The target is a DUF3806 domain-containing protein from Gammaproteobacteria.

Target sequence: MRLLYLSLILLLTPLAQAAEPLRVDPITPLDQRFMDNATAELNSLAQIKTGRSFSGERERDLELLQLMLDRNLVDGDDTKLMQAMGIVMAQHLQKAHNLKWVIYVDNVGRSRALEVPFKEDFIFPVTQISSRAAVGADINVQAIYDKLEKEVAQIRKKIIVH

Starting minibinder sequence: EEEEEEEIEKLEEEIEEVLQMMRDELREFLKRLKEGELTEEEIRKRIRFLVRMFEKYIRKIAKLMRHMQ

Predicted structure:
Amino acid sequence: MRLLYLSLILLLTPLAQAAEPLRVDPITPLDQRFMDNATAELNSLAQIKTGRSFSGERERDLELLQLMLDRNLVDGDDTKLMQAMGIVMAQHLQKAHNLKWVIYVDNVGRSRALEVPFKEDFIFPVTQISSRAAVGADINVQAIYDKLEKEVAQIRKKIIVH
Amino acid sequence: EEEEEEEIEKLEEEIEEVLQMMRDELREFLKRLKEGELTEEEIRKRIRFLVRMFEKYIRKIAKLMRHMQ
């Protein structure tokens, strides 16, 4: 355990220096196509396994995500479909809070993110479900959504000085 | 031979996916920590979570290295 913590600390030190993005790019057509295809595949599975579809109504869609997780209808190691769950959740956050899909690039790589307009700050919702599934952690979709909503609210309270 | 090459390719994809999960969680953690938004218990939970993802990453790397022998 101590060696693992020491290795993690050494890995984290350069990342702490990269607190700001190197670049924020518009979402690409390829990324948009990935998100559309992944969510379409998830929706097909939901229809086949539960007889329900993602309707675009937040409460019902988050409930359907939770149902699929509770019944193990998606393999926890199926990262594409687990990310699709994160994307469905993220689309509701994006609509509710007028967030912008972007590509966040820093020293450790690129990620799909939601930017809070005019605040130069971001949330990373796409991997929130898949990361928990990958390690066998308990997953509460509504709790994750509420946490991210709270983070957006805190970002909106910030005073940005240019 | 074809089966082993396919398994190696799958492992490489899984490793990149775990790295993506770790990158996203680490960015969010460091950002919220800098802003003073996290309680001590929240910090402990996030560190434990990152350690579990790192352990999964190491296990997949070890599995990949066995295929390269």
């Amino acid at each position: 355990m101590r060696l693992l913590y020491l290795s993690l600390i050494l890995l984290l030190t350069p990342l702490a220096q990269a607190a700001e993005p190197l670049r924020v790019d518009p979402i690409t057509p390829l990324d948009q196509r990935f998100m559309d295809n992944a969510t379409a595949e998830l929706n097909s599975l939901a229809q086949i396994k539960t007889g329900r579809s993602f309707s675009g109504e937040r409460e019902r869609d988050l409930e359907l995500l939770q149902l699929m997780l509770d019944r193990n209808l998606v393999d926890g190691d199926d990262t594409k479909l687990m990310q699709a769950m994160g994307i469905v959740m993220a689309q509701h956050l994006q609509k509710a809070h007028n967030l912008k899909w972007v590509i966040y690039v820093d020293n450790v790589g690129r990620s799909r993110a939601l930017e809070v307009p005019f605040k130069e700050d971001f949330i990373f919702p796409v991997t929130q479900i898949s990361s928990r599934a990958a390690v066998g952690a308990d997953i509460n979709v509504q709790a994750i959504y509420d946490k991210l909503e709270k983070e957006v609210a805190q970002i909106r309270k910030k005073i940005i000085v240019h | 031979e074809e089966e082993e090459e396919e398994e190696i390719e799958k492992l490489e994809e899984e490793i990149e996916e775990v790295l993506q999960m770790m990158r996203d969680e680490l960015r969010e953690f460091l950002k919220r920590l800098k802003e003073g938004e996290l309680t001590e218990e929240e910090i402990r939970k996030r560190i434990r979570f990152l350690v579990r993802m790192f352990e999964k990453y190491i296990r997949k790397i070890a599995k990949l290295m066995r295929h390269m022998q």

All structures and outcomes here come from computational prediction, and none has been tested experimentally.

## Candidate 1: Q20R

Q20, in the binder's first helix, hydrogen-bonds to target Q83 and rests against T127. What does Q20R do?

Result: Predicted binding is unchanged. The arginine only grazes Q83, so the original hydrogen bond seems dispensable. The starting design remains the template.

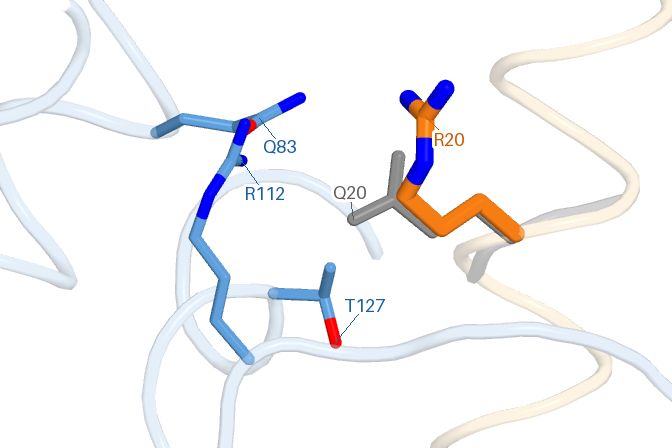
Q20R near target Q83, R112 and T127, with the old side chain gray, the new one orange and target residues blue. Here and below, any dashes link polar atoms that lie close in one sampled model; only those that persist from model to model count as bonds in the text.

## Candidate 2: E37H

Binder E37 sits in a loop and just brushes target Q154. How does E37H fare?

Result: The change is predicted to be tolerated, and the template stays. H37 makes no lasting target contact, as suits a peripheral position.

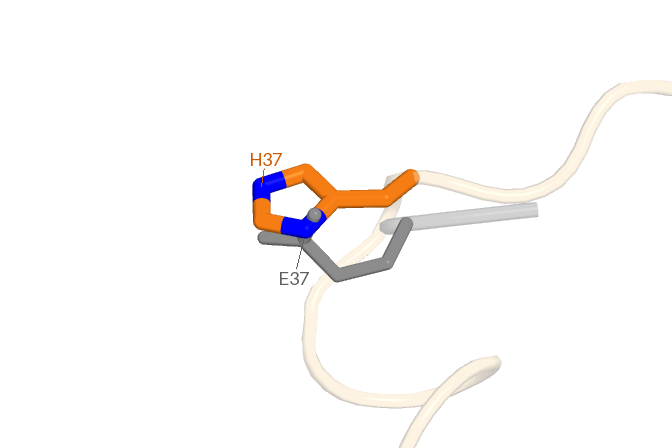
E37H, with the old binder laid onto the new pose and no target residue close enough to draw.

## Candidate 3: E17A

In the first helix, binder E17 lies against target T79 and hydrogen-bonds to it. What follows from E17A?

Result: This candidate ranks far higher and becomes the template. The binder shifts, with A17 against target T79 and K80 and its backbone hydrogen-bonded to Q83. Binder E13 gains a salt bridge to target K80. A small side chain probably lets the helix settle against this patch.

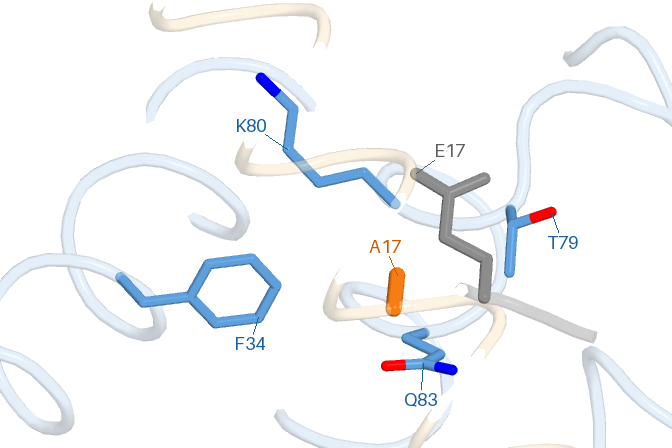
E17A with target F34, T79, K80 and Q83.

## Candidate 4: M21Q/L50M/K56M

Binder M21 touches target T79, S130, S131 and A134. In the second helix, L50 has no stable target contact, while K56 forms a salt bridge with target D77 and a hydrogen bond with T79. What does M21Q/L50M/K56M do?

Result: The ranking hardly moves, and the template is kept. Q21 hydrogen-bonds to target Q83 and S130, M50 stays out of contact, and M56 rests on D77. Gains and losses may cancel.

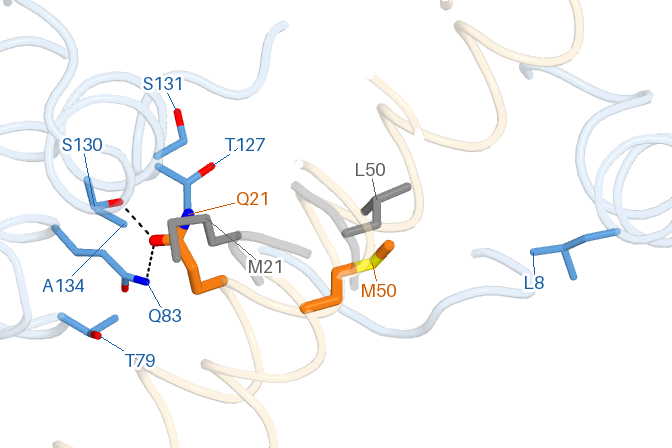
M21Q and L50M with target L8, T79, Q83, S130 and nearby residues.

## Candidate 5: M21D/R23A

Binder M21 still lies by target T79 and S130, while R23 contacts the target's V108 and G109 and hydrogen-bonds to the R110 backbone. How does M21D/R23A compare?

Result: Predicted binding is improved, and both changes enter the template. D21 hydrogen-bonds to target Q83 and S130 and touches T127, while A23 stays against V108 and G109. Aspartate plausibly suits these polar partners, but Q21 reached them too, and either change could supply the gain.

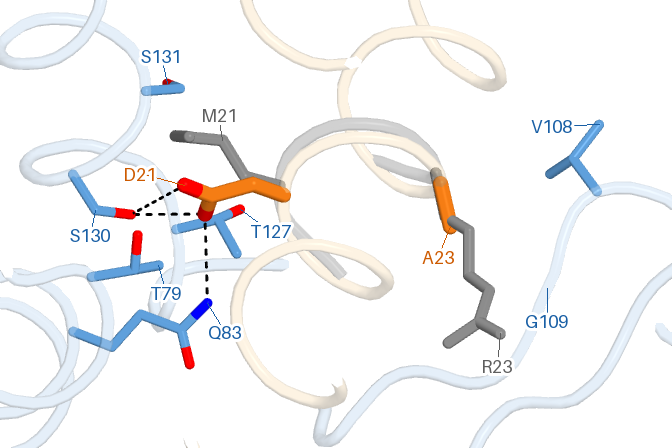
M21D and R23A with target Q83, V108, G109, T127 and S130.

## Candidate 6: K45F/R46F

Neither K45 nor R46, in the binder's second helix, contacts the target consistently. What happens with K45F/R46F?

Result: The calculation strongly disfavors the pair, so it is dropped. Both rings reach target V135, and F46 also meets S131. The binder moves and its E13 loses target F34 and K80, suggesting that the new packing displaces a better arrangement.

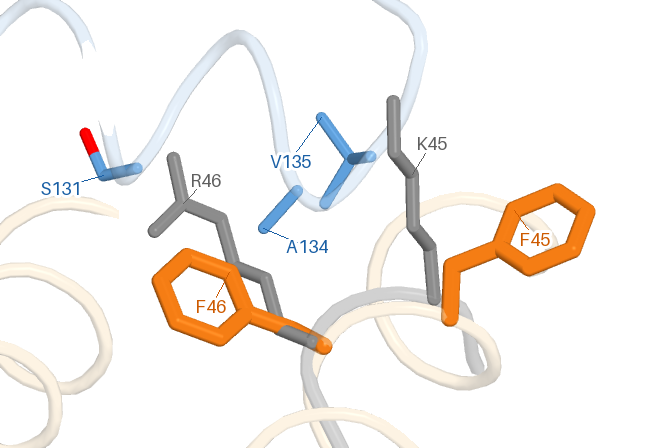
K45F and R46F near target S131, A134 and V135, with the old binder laid onto the new pose.

## Candidate 7: R46F

Binder R46 has no regular target partner. What does R46F do alone?

Result: It ranks far lower than the template and is discarded. F46 again meets target S131 and V135, the pose shifts, and the same E13 contacts disappear. This change alone can account for the pair's decline, perhaps by drawing the binder out of position.

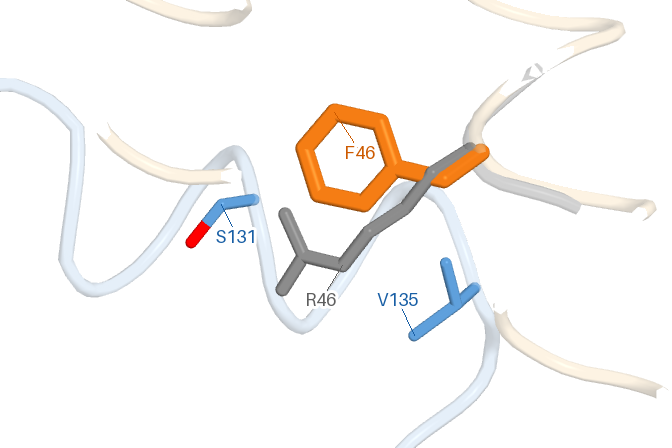
R46F near target S131 and V135, with the old binder laid onto the new pose.

## Candidate 8: A23L

Binder A23 sits against target V108 and G109. What is the effect of A23L?

Result: Predicted binding is reduced, so alanine stays. L23 touches only V108, and binder Q20 loses its hydrogen bond to the target's R112 backbone. A bulky, branched side chain may fit poorly so close to the target's main chain.

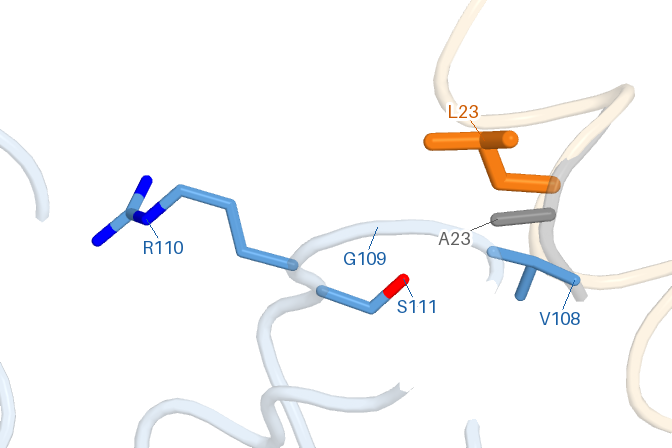
A23L with target V108, G109, R110 and S111.

## Candidate 9: L26T/L30Q

Late in the first helix, binder L26 contacts target L12 and V108, and L30 contacts L12, L15 and A16. How does L26T/L30Q fare?

Result: The pair is predicted to be tolerated, leaving the template as it is. T26 keeps V108, while Q30 only skims L15 and V108. The lost hydrophobic packing apparently contributes little.

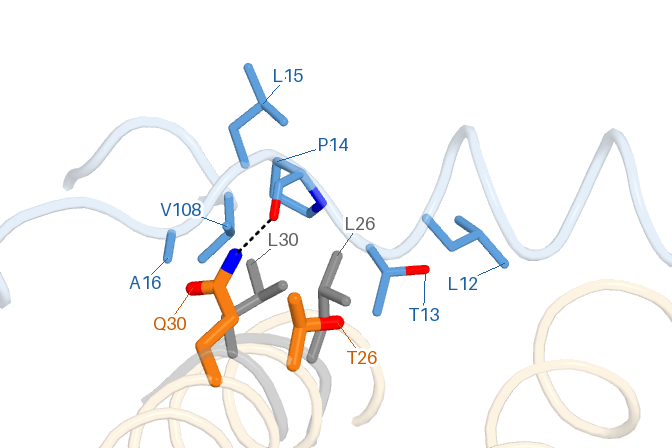
L26T and L30Q with target L12, L15, A16 and V108.

## Candidate 10: D21A

Binder D21 hydrogen-bonds to target Q83 and S130 and touches T127. What comes of D21A?

Result: The candidate ranks lower, and aspartate is retained. A21 touches only target S131, the pose shifts, and binder E13 loses its salt bridge to K80. The aspartate's hydrogen bonds, which alanine cannot make, likely help position the helix.

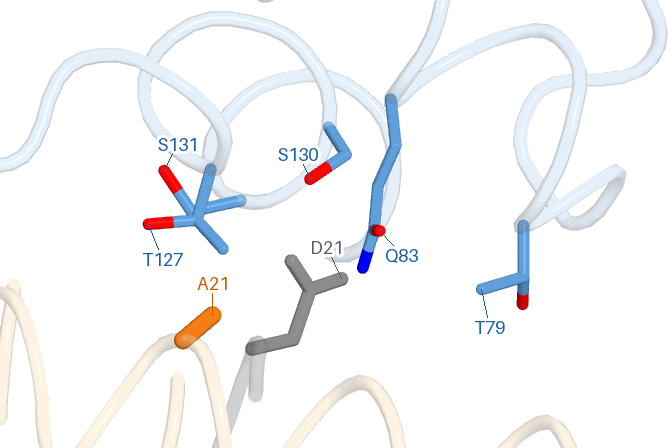
D21A with target T79, Q83, T127, S130 and S131.

## Candidate 11: E14Y/F29E/R52S

Binder E14 hydrogen-bonds to target T79 and the K80 backbone, near the like-charged D78. Binder F29 rests on target L12, and R52 lies against V135, hydrogen-bonding to its backbone. What does E14Y/F29E/R52S do?

Result: The set is predicted to be damaging and is not kept. Y14 packs against T79 without the hydrogen bonds, E29 loses contact, and S52 scarcely reaches V135. Any of these losses could be responsible.

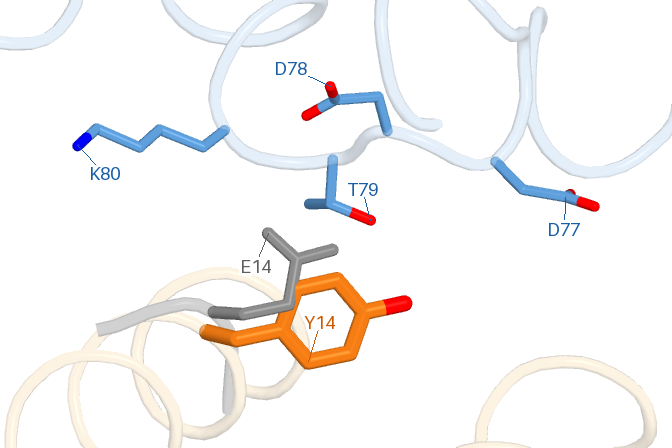
E14Y with target D77, D78, T79 and K80.

## Candidate 12: E14D/R27Q/E40K

Binder R27 forms a salt bridge with target D106, hydrogen-bonds to S111, and lies against Y104, V108 and F124. Binder E14 bonds to target T79 and K80, while E40 has no target partner. How does E14D/R27Q/E40K compare?

Result: Predicted binding is sharply reduced, and the template stands. The pose shifts, D14 only brushes target D77 and T79, and K40 makes no contact. Q27 keeps the arginine's partners but cannot form the salt bridge. The lost charge is a plausible cause, though not an isolated one.

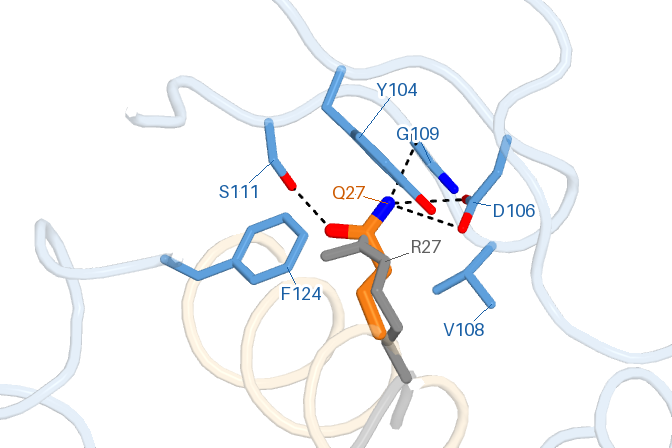
R27Q with target Y104, D106, V108, S111 and F124.

## Candidate 13: A23P/R27Q/F49L

Binder A23 touches target V108 and G109, R27 pairs with target D106, and F49 lies on target S131 and V135. What happens with A23P/R27Q/F49L?

Result: This combination ranks far lower and is set aside. No reliable pose emerges, so contacts cannot explain the result. Proline tends to disrupt helices and glutamine lacks arginine's charge, but the blame cannot be assigned.

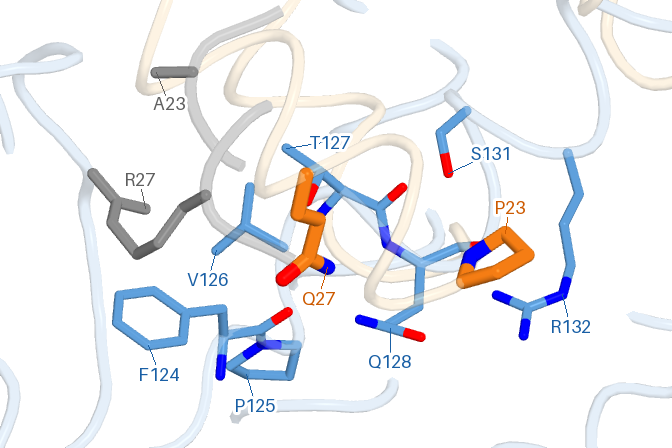
R27Q and A23P laid onto the earlier design's pose, with target F124, T127, Q128 and nearby residues.

## Candidate 14: E14K/R27W/R52L

The binder's E14 bonds to target T79 and K80, its R27 to D106 and S111, and its R52 to the V135 backbone. What is the effect of E14K/R27W/R52L?

Result: These changes are strongly disfavored by the calculation, and none is kept. In a shifted pose, K14 loses contact and L52 touches V135 without a hydrogen bond. W27 hydrogen-bonds to target Y104 and D106 and meets F124. The salt bridge is again missing, although the other changes may contribute.

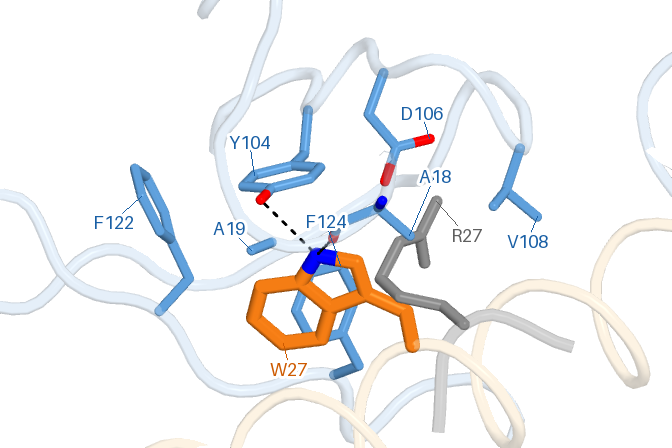
R27W with target Y104, D106, V108 and F124.

## Candidate 15: Q20I/F29H/I47V

Binder Q20 now lies against target S111, R112 and T127 and hydrogen-bonds to the R112 backbone. Binder F29 touches target L12, and I47 touches Y5, L8 and I9. How does Q20I/F29H/I47V fare?

Result: It ranks lower, so the template holds. I20 makes only glancing contacts, and H29 and V47 make no lasting ones. Lost packing or the lost hydrogen bond could explain the decline.

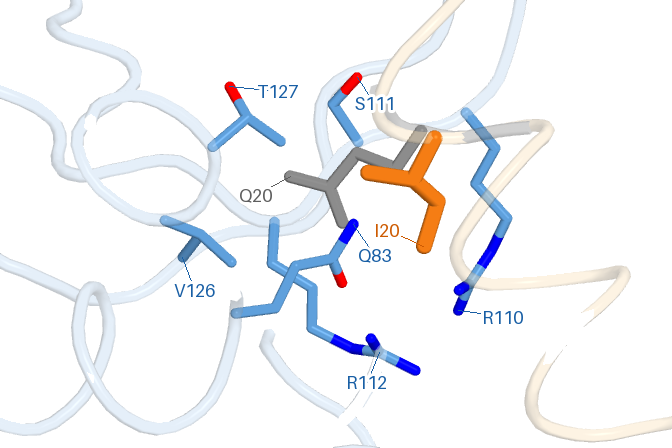
Q20I with target Q83, R110, S111, R112 and T127.

## Candidate 16: L30Q/F49V/K56I

Binder L30 contacts target L12, L15 and A16, F49 lies on target S131 and V135, and K56 has a salt bridge to target D77 and a hydrogen bond to T79. What does L30Q/F49V/K56I do?

Result: The set is predicted to be advantageous and becomes the template. Q30 touches target A18, V49 keeps V135, and I56 rests on D77. Binder R52 gains contact with target A134. Less bulk at 49 may let the second helix settle, but the contacts give no clear explanation and no change is isolated.

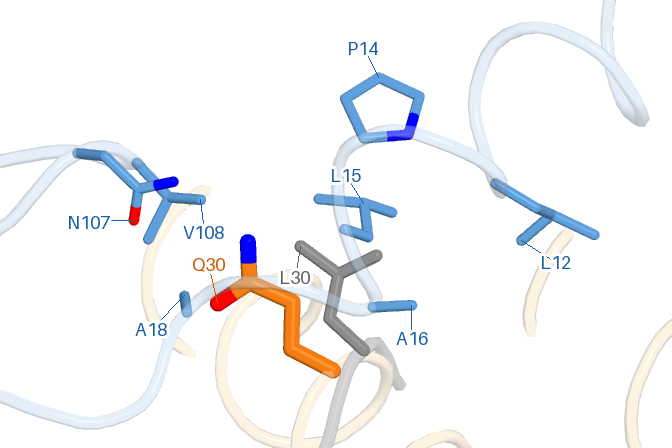
L30Q with target L12, L15, A16, A18 and V108.

## What the predictions favor

The best design carries E17A/M21D/R23A/L30Q/F49V/K56I and ranks far higher than the start.

Final sequence: EEEEEEEIEKLEEEIEAVLQDMADELREFQKRLKEGELTEEEIRKRIRVLVRMFEIYIRKIAKLMRHMQ

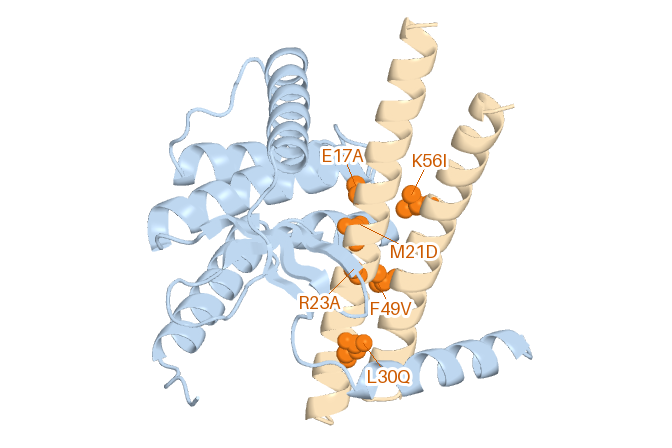
The final complex, with the target pale blue, the binder pale orange and side chains that differ from the start as orange spheres.

The binder's first helix carries most of the modelled interface. The predictions favor alanine at 17, against target T79 and K80, and alanine over leucine at 23, against V108 and G109. At 21 they favor aspartate over alanine, with hydrogen bonds to target Q83 and S130.

Binder R27 pairs with target D106, and every candidate replacing it ranks far lower, though always with other changes present. Binder E13 pairs with target K80 and D24 hydrogen-bonds to S111 and T127, but neither is tested. Binder positions 26 and 30 tolerate polar side chains.

On the second helix, the best design places V49 against target V135, R52 against A134 and V135, and I56 against D77, which forms salt bridges with binder R52 and R59. The predictions argue against phenylalanine at 46 and leucine at 23, and more tentatively against losing the positive charge at 27.